Student: How does a binder grip a surface made mostly of loops, where small nonpolar patches lie among charged side chains and exposed backbone? That is the problem posed by this site on a putative NAD(P)H nitroreductase from Zymomonas mobilis.

The target is: MLNDYSTAKKLLATRRSGKASQLEAPGPSETDLLWILEIAMRVPDHGKLAPWRFFIVGKKERSALNALFEAALKAEKPNADKKNYEKMNKLAHSAPCLVVVLAKVDKKSSVPIFEQHLSAGAACMNLLLAAHSLGFVGNWLTGWAAFSPTVIKSFGGEEGDLIAGFIFLGTEEKDIEERKRPDVKDIVHKWKSKNKE

The starting nanobody is: QVQLVESGGGLVQAGGSLRLSCAASGFTLKKFAAYWYRQAPGKEREWVAAISSSGRYTRYADSVKGRFTISRDNAKNTVYLQMNSLKPEDTAVYYCNVERVTRGGEEYEYWGQGTQVTVSA

A model of the two together, with the target as the first chain:
């Protein structure tokens, strides 16, 4: 059974993302969403920099988000066609809940930016785990919009910052299919430092 | 004309039960998620329960888990809240809320006017 959240072990072994465009109401309540975001912050964070910001894009704000995406396309993609605009519109309006995760880096810190980005990625994944632990289904997307300077600036980002993800949450009414996983022997290796003489 | 009407509220003694109904007219509930909220005097409205459009997925606030059951009958165009083991702290106006987002991004949301539930000690 996929998305079995009865125990932490079962959830970790069976969690499967949905598709943002297929996630339906209900989404998390306001109280559950705040809990999800509190849990999302419980990740490794070198130097305690908290290099992540969560932006909840309310249902009433989705048309404004689409307008932002269109403005970004006009400014950055002069050859964008009708399909590009339709894809951004679909992204802006998907799912009953959207959280945008900004990787807000501290360039003055001695902590490498790479580790700050890893922390933001961890927060995105933990956000998904927290949501799934309550019985919701999530989908973590990035795409062109996550790297757009126009979009990043609108979410309070500066030079060096990026959007770590658009995290969509909701209810998946359709059965989710298991994904083929890589063979363990191709991924897991025993490290040996000893070289042949 | 589009309308949601709650019924079934009233006065009940602690430990008692009530069943709230939320009937839709002018539209079909089948594709809507449904919710119950409540608001006690001097407090903010709080979420109580949710049910998906198919009825397969239900969710509850911790304060009511195990005591309240949300259900729906799409053929009767109605959502229910069965409230058992009622406590004085359950006293509130109970509101039905339904929502749907179409694949084109249109949002539909409707609220009922509420029904009073009073639980005496």
């Amino acid at each position: 059974m996929l998305n079995d959240y009865s125990t932490a072990k079962k959830l970790l072994a069976t969690r499967r993302s949905g598709k943002a465009s297929q996630l339906e109401a209900p989404g998390p309540s306001e109280t559950d969403l705040l809990w999800i975001l509190e849990i999302a912050m419980r990740v490794p964070d070198h130097g305690k920099l908290a290099p992540w910001r969560f932006f909840i894009v309310g249902k009433k704000e989705r048309s404004a988000l689409n307008a932002l995406f269109e403005a970004a396309l006009k400014a950055e993609k002069p050859n964008a066609d009708k399909k590009n605009y339709e894809k951004m519109n679909k992204l802006a309006h998907s799912a009953p809940c959207l959280v945008v995760v900004l990787a807000k880096v501290d360039k003055k810190s001695s902590v490498p930016i790479f580790e700050q980005h890893l922390s933001a990625g961890a927060a995105c994944m933990n956000l998904l785990l927290a949501a799934h632990s309550l019985g919701f289904v999530g989908n973590w997307l990035t795409g062109w919009a996550a790297f757009s300077p126009t979009v990043i600036k609108s979410f309070g980002g500066e030079e060096g910052d990026l959007i770590a993800g658009f995290i969509f949450l909701g209810t998946e009414e359709k059965d989710i299919e298991e994904r083929k996983r890589p063979d363990v022997k191709d991924i897991v290796h025993k490290w040996k430092s000893k070289n042949k003489e | 004309q589009v309308q949601l009407v709650e019924s079934g509220g009233g006065l009940v003694q602690a430990g008692g039960s009530l069943r709230l109904s939320c009937a839709a007219s002018g539209f079909t509930l089948k594709k809507f998620a449904a919710y119950w909220y409540r608001q006690a005097p001097g407090k903010e409205r709080e979420w109580v329960a949710a049910i998906s459009s198919s009825g397969r997925y239900t969710r509850y606030a911790d304060s009511v888990k195990g005591r309240f059951t949300i259900s729906r009958d799409n053929a009767k165009n109605t959502v229910y809240l069965q409230m058992n083991s009622l406590k004085p702290e359950d006293t509130a106006v109970y509101y039905c809320n339904v929502e749907r987002v179409t694949r084109g991004g249109e949002e539909y949301e409707y609220w009922g006017q509420g029904t009073q539930v009073t639980v005496s000690a």

Tutor: The structures here are modelled, so every effect on binding is a prediction, not a measurement. Numbering runs sequentially along each chain and follows no antibody scheme. Each mutant is built on the best design so far, the incumbent, and compared with it.

Student: Suppose I introduce Y35M and E99M into the binder. What happens to binding?

Tutor: Predicted binding falls sharply, so the starting design stays. Its Tyr35 rests on target Pro26, while its Glu99 lies against target Ala25 and forms a salt bridge with target Lys59. Methionine offers neither a ring nor a charge, but the mutant cannot be placed reliably, and the blame cannot be divided.

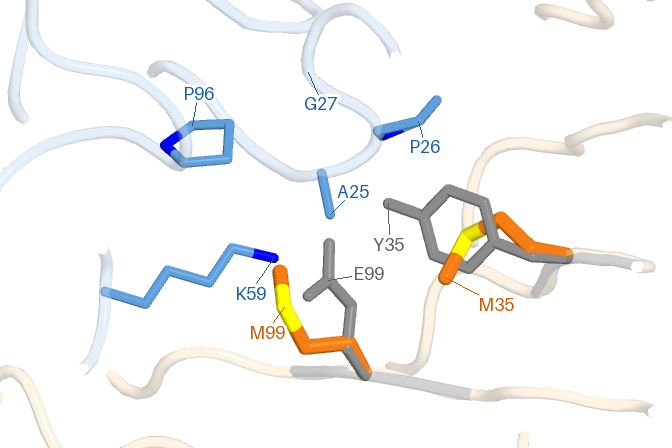
Y35M and E99M near target Ala25, Pro26 and Lys59, with old side chains gray, new ones orange and target residues blue. These views use one predicted model apiece and draw its polar contacts as dashes; the text follows the consensus of the predictions, so the two can differ.

Student: Is the E106P mutant expected to bind less well than the incumbent?

Tutor: No, better binding is expected, and it becomes the incumbent. Neither residue at this CDR3 position keeps steady contact with the target. However, binder Val101 now meets target Pro96, and binder Arg103 meets target Ser21. Proline restricts the backbone, so it may help by shaping the loop.

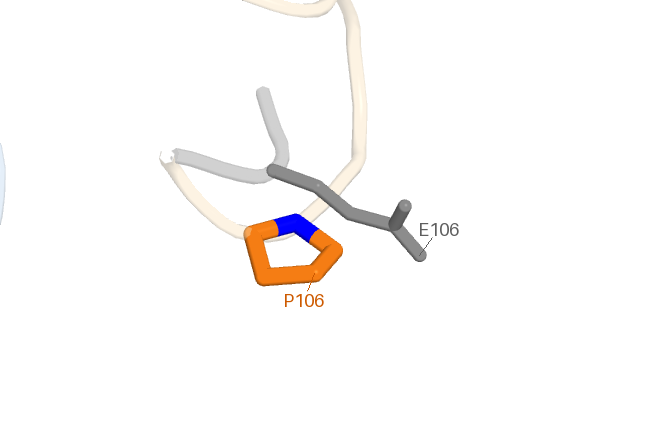
E106P, with no target residue close enough to draw.

Student: Is there any binding benefit from E99T?

Tutor: None. It is a predicted liability and is dropped. In CDR3, Glu99 contacts target Ala25 and pairs with target Lys59. A short, neutral threonine cannot make that salt bridge, which is a plausible cause, though the mutant's pose is uncertain.

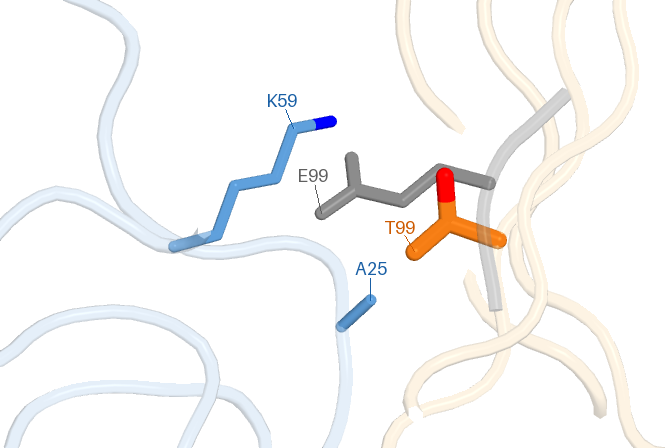
E99T beside target Ala25 and Lys59.

Student: Does Y35K with I51W hurt or help?

Tutor: It hurts badly in the prediction, and neither is kept. Lysine replaces the ring that lies on target Pro26, while tryptophan adds bulk in CDR2, where Ile51 only grazes that proline. Either could disturb the fit, but there is no dependable pose to show how.

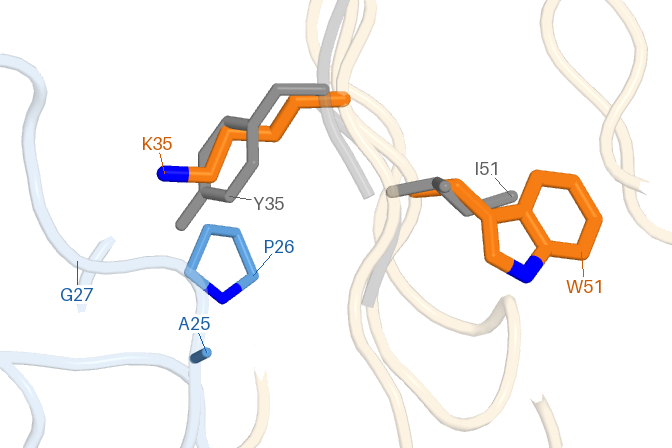
Y35K and I51W near target Ala25, Pro26 and Gly27.

Student: True or false: with Y57K and R103N, the binder is no longer predicted to bind as well as the incumbent.

Tutor: False; predicted binding is about the same, so the incumbent stays. Binder Tyr57 lies against target Thr171 and Glu173, whereas lysine keeps only Thr171. Binder Arg103 hydrogen-bonds to the backbone of target Ser21 but sits near the positive target Lys90. Asparagine gives up Ser21 and rests against Lys90. Lost contacts and relieved repulsion may cancel.

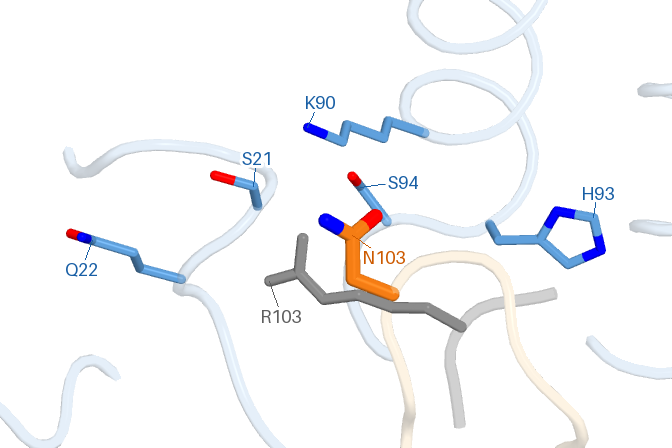
R103N among target Ser21, Lys90, His93 and Ser94.

Student: If I introduce T102E and R103S, what happens to binding?

Tutor: Predicted binding rises greatly, and both are carried forward. Binder Ser103 stays against target Ser21, trades the hydrogen bond there for one to target Ser94, and brings no positive charge near target Lys90. Binder Glu102 just brushes target His93, where threonine had no steady contact. The contacts point toward serine, but this pair alone cannot assign credit.

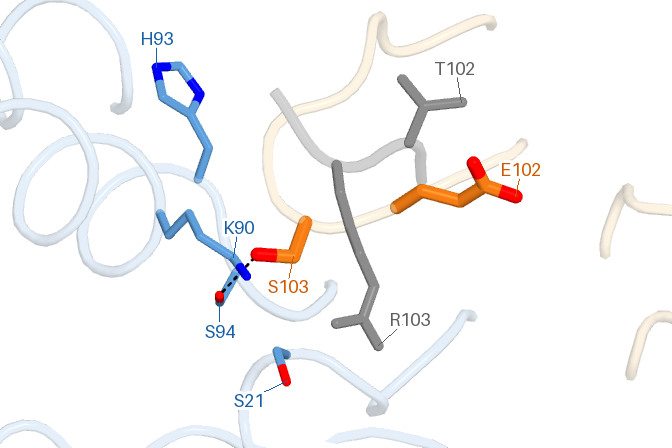
T102E and R103S near target Ser21, Lys90, His93 and Ser94.

Student: Is weaker binding expected from A33V with S52A?

Tutor: Yes, far weaker binding is predicted, and the pair is discarded. Ala33 in CDR1 sits against target Ala25, and Ser52 in CDR2 hydrogen-bonds to target Glu173. Valine may crowd the first contact, and alanine lacks the hydroxyl for the second. With no trustworthy pose, both explanations are tentative.

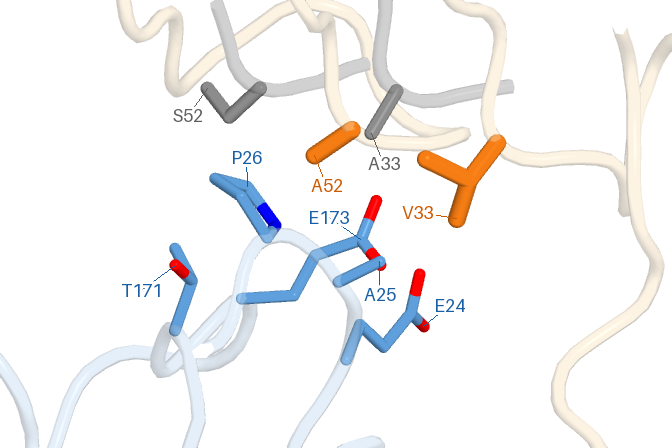
A33V and S52A near target Ala25, Pro26 and Glu173.

Student: Does G104A bring any benefit?

Tutor: No, it is a computed liability, so glycine stays. Binder Gly104 lightly touches target Asn89 and His93, while alanine reaches only His93. Binder Ser103 also loses target Ser21 and Ser94, and binder Glu109 loses its salt bridge to target Lys59. Glycine may permit a CDR3 shape that alanine disfavors.

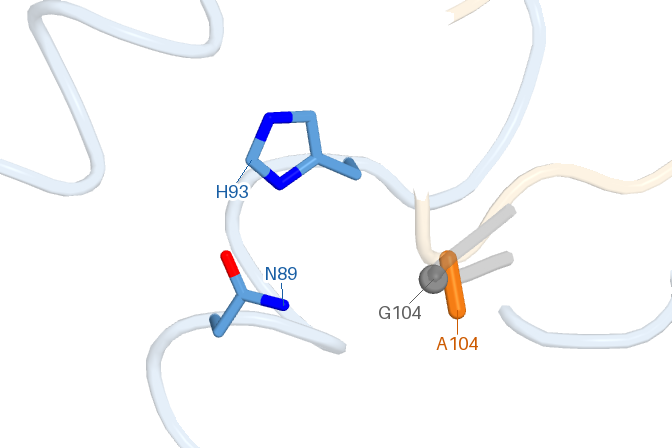
G104A beside target Asn89 and His93.

Student: Say whether Y35K with S52A hurts or helps.

Tutor: It hurts predicted binding and is set aside. At binder position 35, packing against target Pro26 gives way to a positive charge near target Lys59. At binder position 52, the hydrogen bond to target Glu173 gives way to glancing contacts. The binder's Arg59 also exchanges its links to target Asp32 and Leu134 for a hydrogen bond to the Gly135 backbone. Either mutation could be responsible.

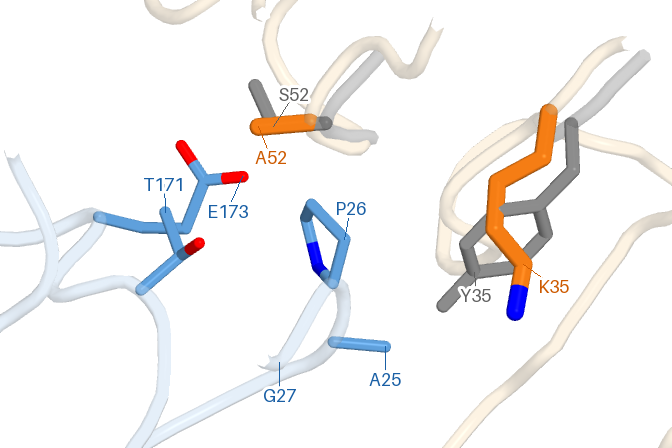
Y35K and S52A near target Pro26, Thr171 and Glu173.

Student: True or false: with Y35W, predicted binding falls short of the incumbent's.

Tutor: True; it is predicted to bind far less well, and tyrosine stays. Tryptophan keeps target Pro26 and adds Ala25, but binder Glu99 loses that alanine. Binder Ser103 also shifts its hydrogen bond from target Ser94 to the Ser21 backbone. The larger ring seems to gain contact at its neighbors' expense.

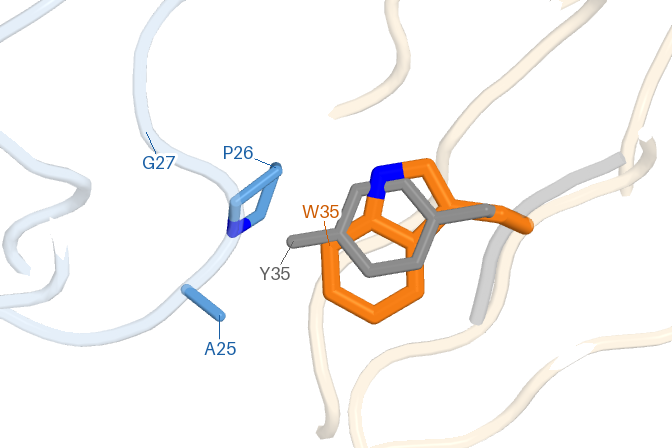
Y35W beside target Ala25, Pro26 and Gly27.

Student: What happens to binding if I introduce G105K?

Tutor: Modelled binding increases, giving a new incumbent. Gly105 in CDR3 has no steady partner, lysine merely skims target His93, and binder Glu109 loses its salt bridge to target Lys59. These contacts do not explain the gain.

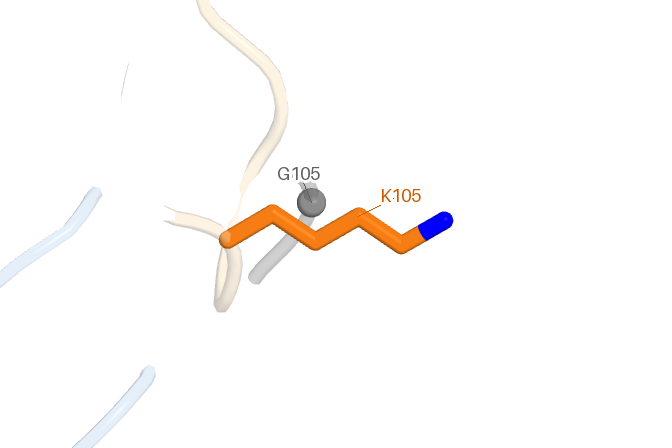
G105K, with no target residue within drawing range.

Student: Would the T28S mutant be expected to bind less well?

Tutor: No, comparable binding is expected, and threonine stays. Neither side chain at this CDR1 position steadily engages the target, so losing a methyl group probably matters little. Binder Arg59 gains packing against target Leu134, without evident benefit.

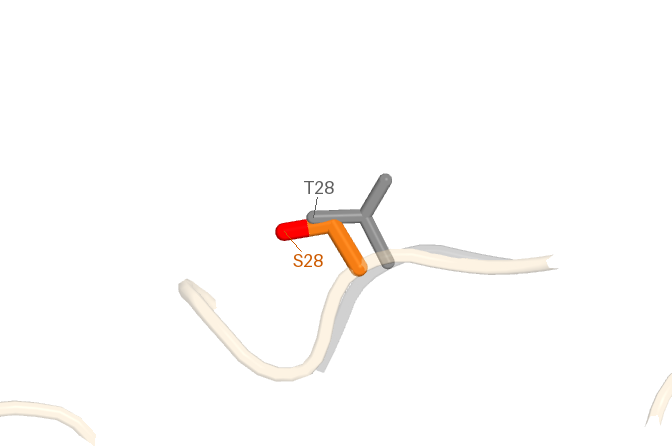
T28S, with no target residue near enough to show.

Student: Any binding benefit from I51V?

Tutor: No benefit and no harm are predicted, so the incumbent holds. Valine loses the faint touch of binder Ile51 on target Pro26, which therefore looks dispensable. A salt bridge appears between binder Arg56 and target Glu173, with no net gain.

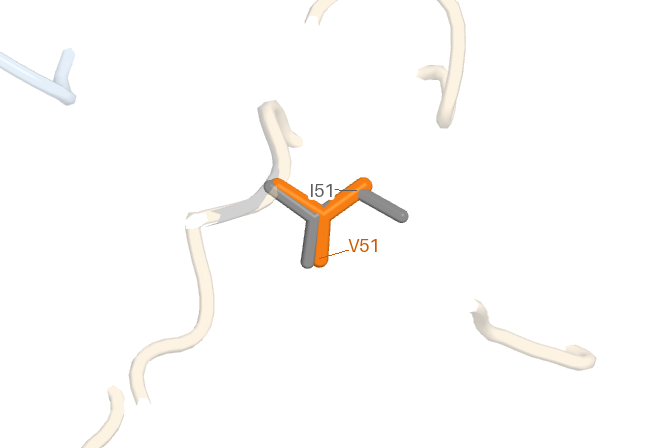
I51V, with no target residue close enough to appear.

Student: Does the reversion E102T hurt or help?

Tutor: Neither, by prediction, and Glu102 stays in the binder. Both side chains only graze target His93. This suggests that R103S supplies most of the earlier joint gain, although the loop now also carries Lys105.

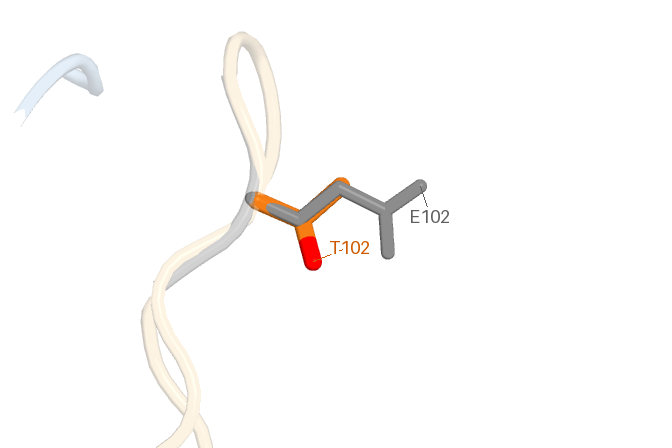
E102T, with no target residue in drawing range.

Student: True or false: with Y35L and R59W, the binder no longer matches the incumbent.

Tutor: False; it is predicted to bind better, and both are kept. In CDR2, Trp59 retains arginine's contact with target Phe136 and its hydrogen bond to the target Leu134 backbone, while adding target Pro26 and Thr171. Binder Leu35 has no steady contact, but binder Ala33 now reaches Pro26 too. Binder Tyr57 loses target Glu172 and Glu173, and binder Glu99 loses target Ala25. The broad indole may outweigh these losses by covering nonpolar surface, though neither mutation is tested alone.

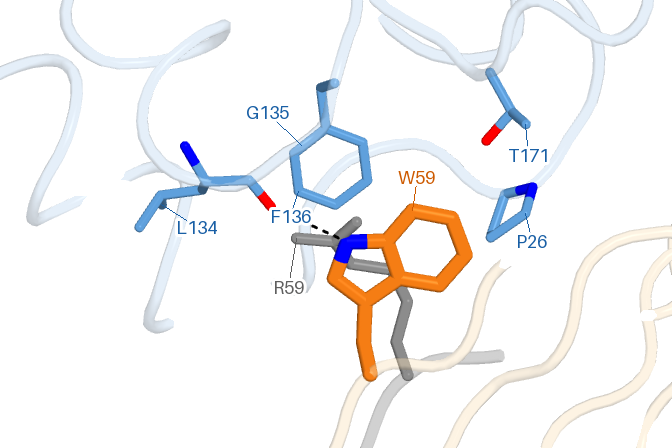
R59W among target Pro26, Leu134, Phe136 and Thr171.

Student: Suppose I introduce S52R. How does binding change?

Tutor: Predicted binding drops steeply, so serine stays. Arginine forms salt bridges with target Glu24 and Glu173 and a hydrogen bond to target Thr171. Yet binder Ser53 loses its side-chain and backbone hydrogen bonds to Glu173, and binder Ser54 loses its backbone one. The long side chain apparently disrupts a close-fitting cradle that charge pairing cannot replace.

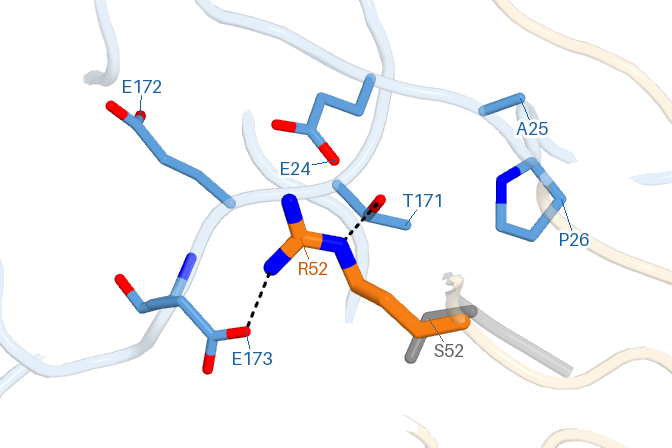
S52R among target Glu24, Thr171, Glu172 and Glu173.

Student: Which design comes out best overall?

Tutor: The one carrying Y35L, R59W, T102E, R103S, G105K and E106P. It is predicted to bind far better than the start, with a confidently modelled interface.

Its sequence is: QVQLVESGGGLVQAGGSLRLSCAASGFTLKKFAALWYRQAPGKEREWVAAISSSGRYTWYADSVKGRFTISRDNAKNTVYLQMNSLKPEDTAVYYCNVERVESGKPEYEYWGQGTQVTVSA

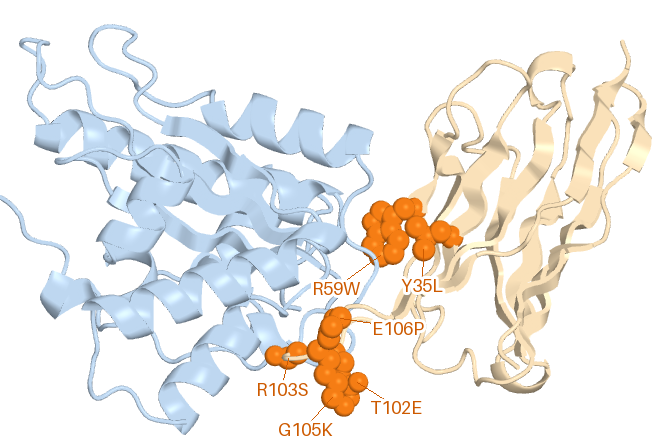
The whole final complex, with the target pale blue, the binder pale orange and side chains that differ from the start as orange spheres.

Student: What does this target want from a binder?

Tutor: The predictions favor small hydrogen-bond donors around target Glu173, supplied by binder Ser52, Ser53 and Ser54. They favor nonpolar cover for target Ala25, Pro26 and Phe136, from binder Ala33, Ala50 and Trp59, with Leu35 accompanying the tryptophan. Target Lys59 suits acidic partners, notably binder Glu99, joined in the final model by Glu109. In CDR3, they favor a small polar Ser103 beside target Ser94, a flexible Gly104, and Lys105 and Pro106, whose benefits may be indirect.

They argue against tryptophan at binder position 35, arginine at 52, alanine at 104 and losing the acid at 99. Lysine at 35 also looks unfavorable, though it appears only in pairs. Above all, they disfavor bulk that adds contacts of its own while breaking its neighbors' hydrogen bonds.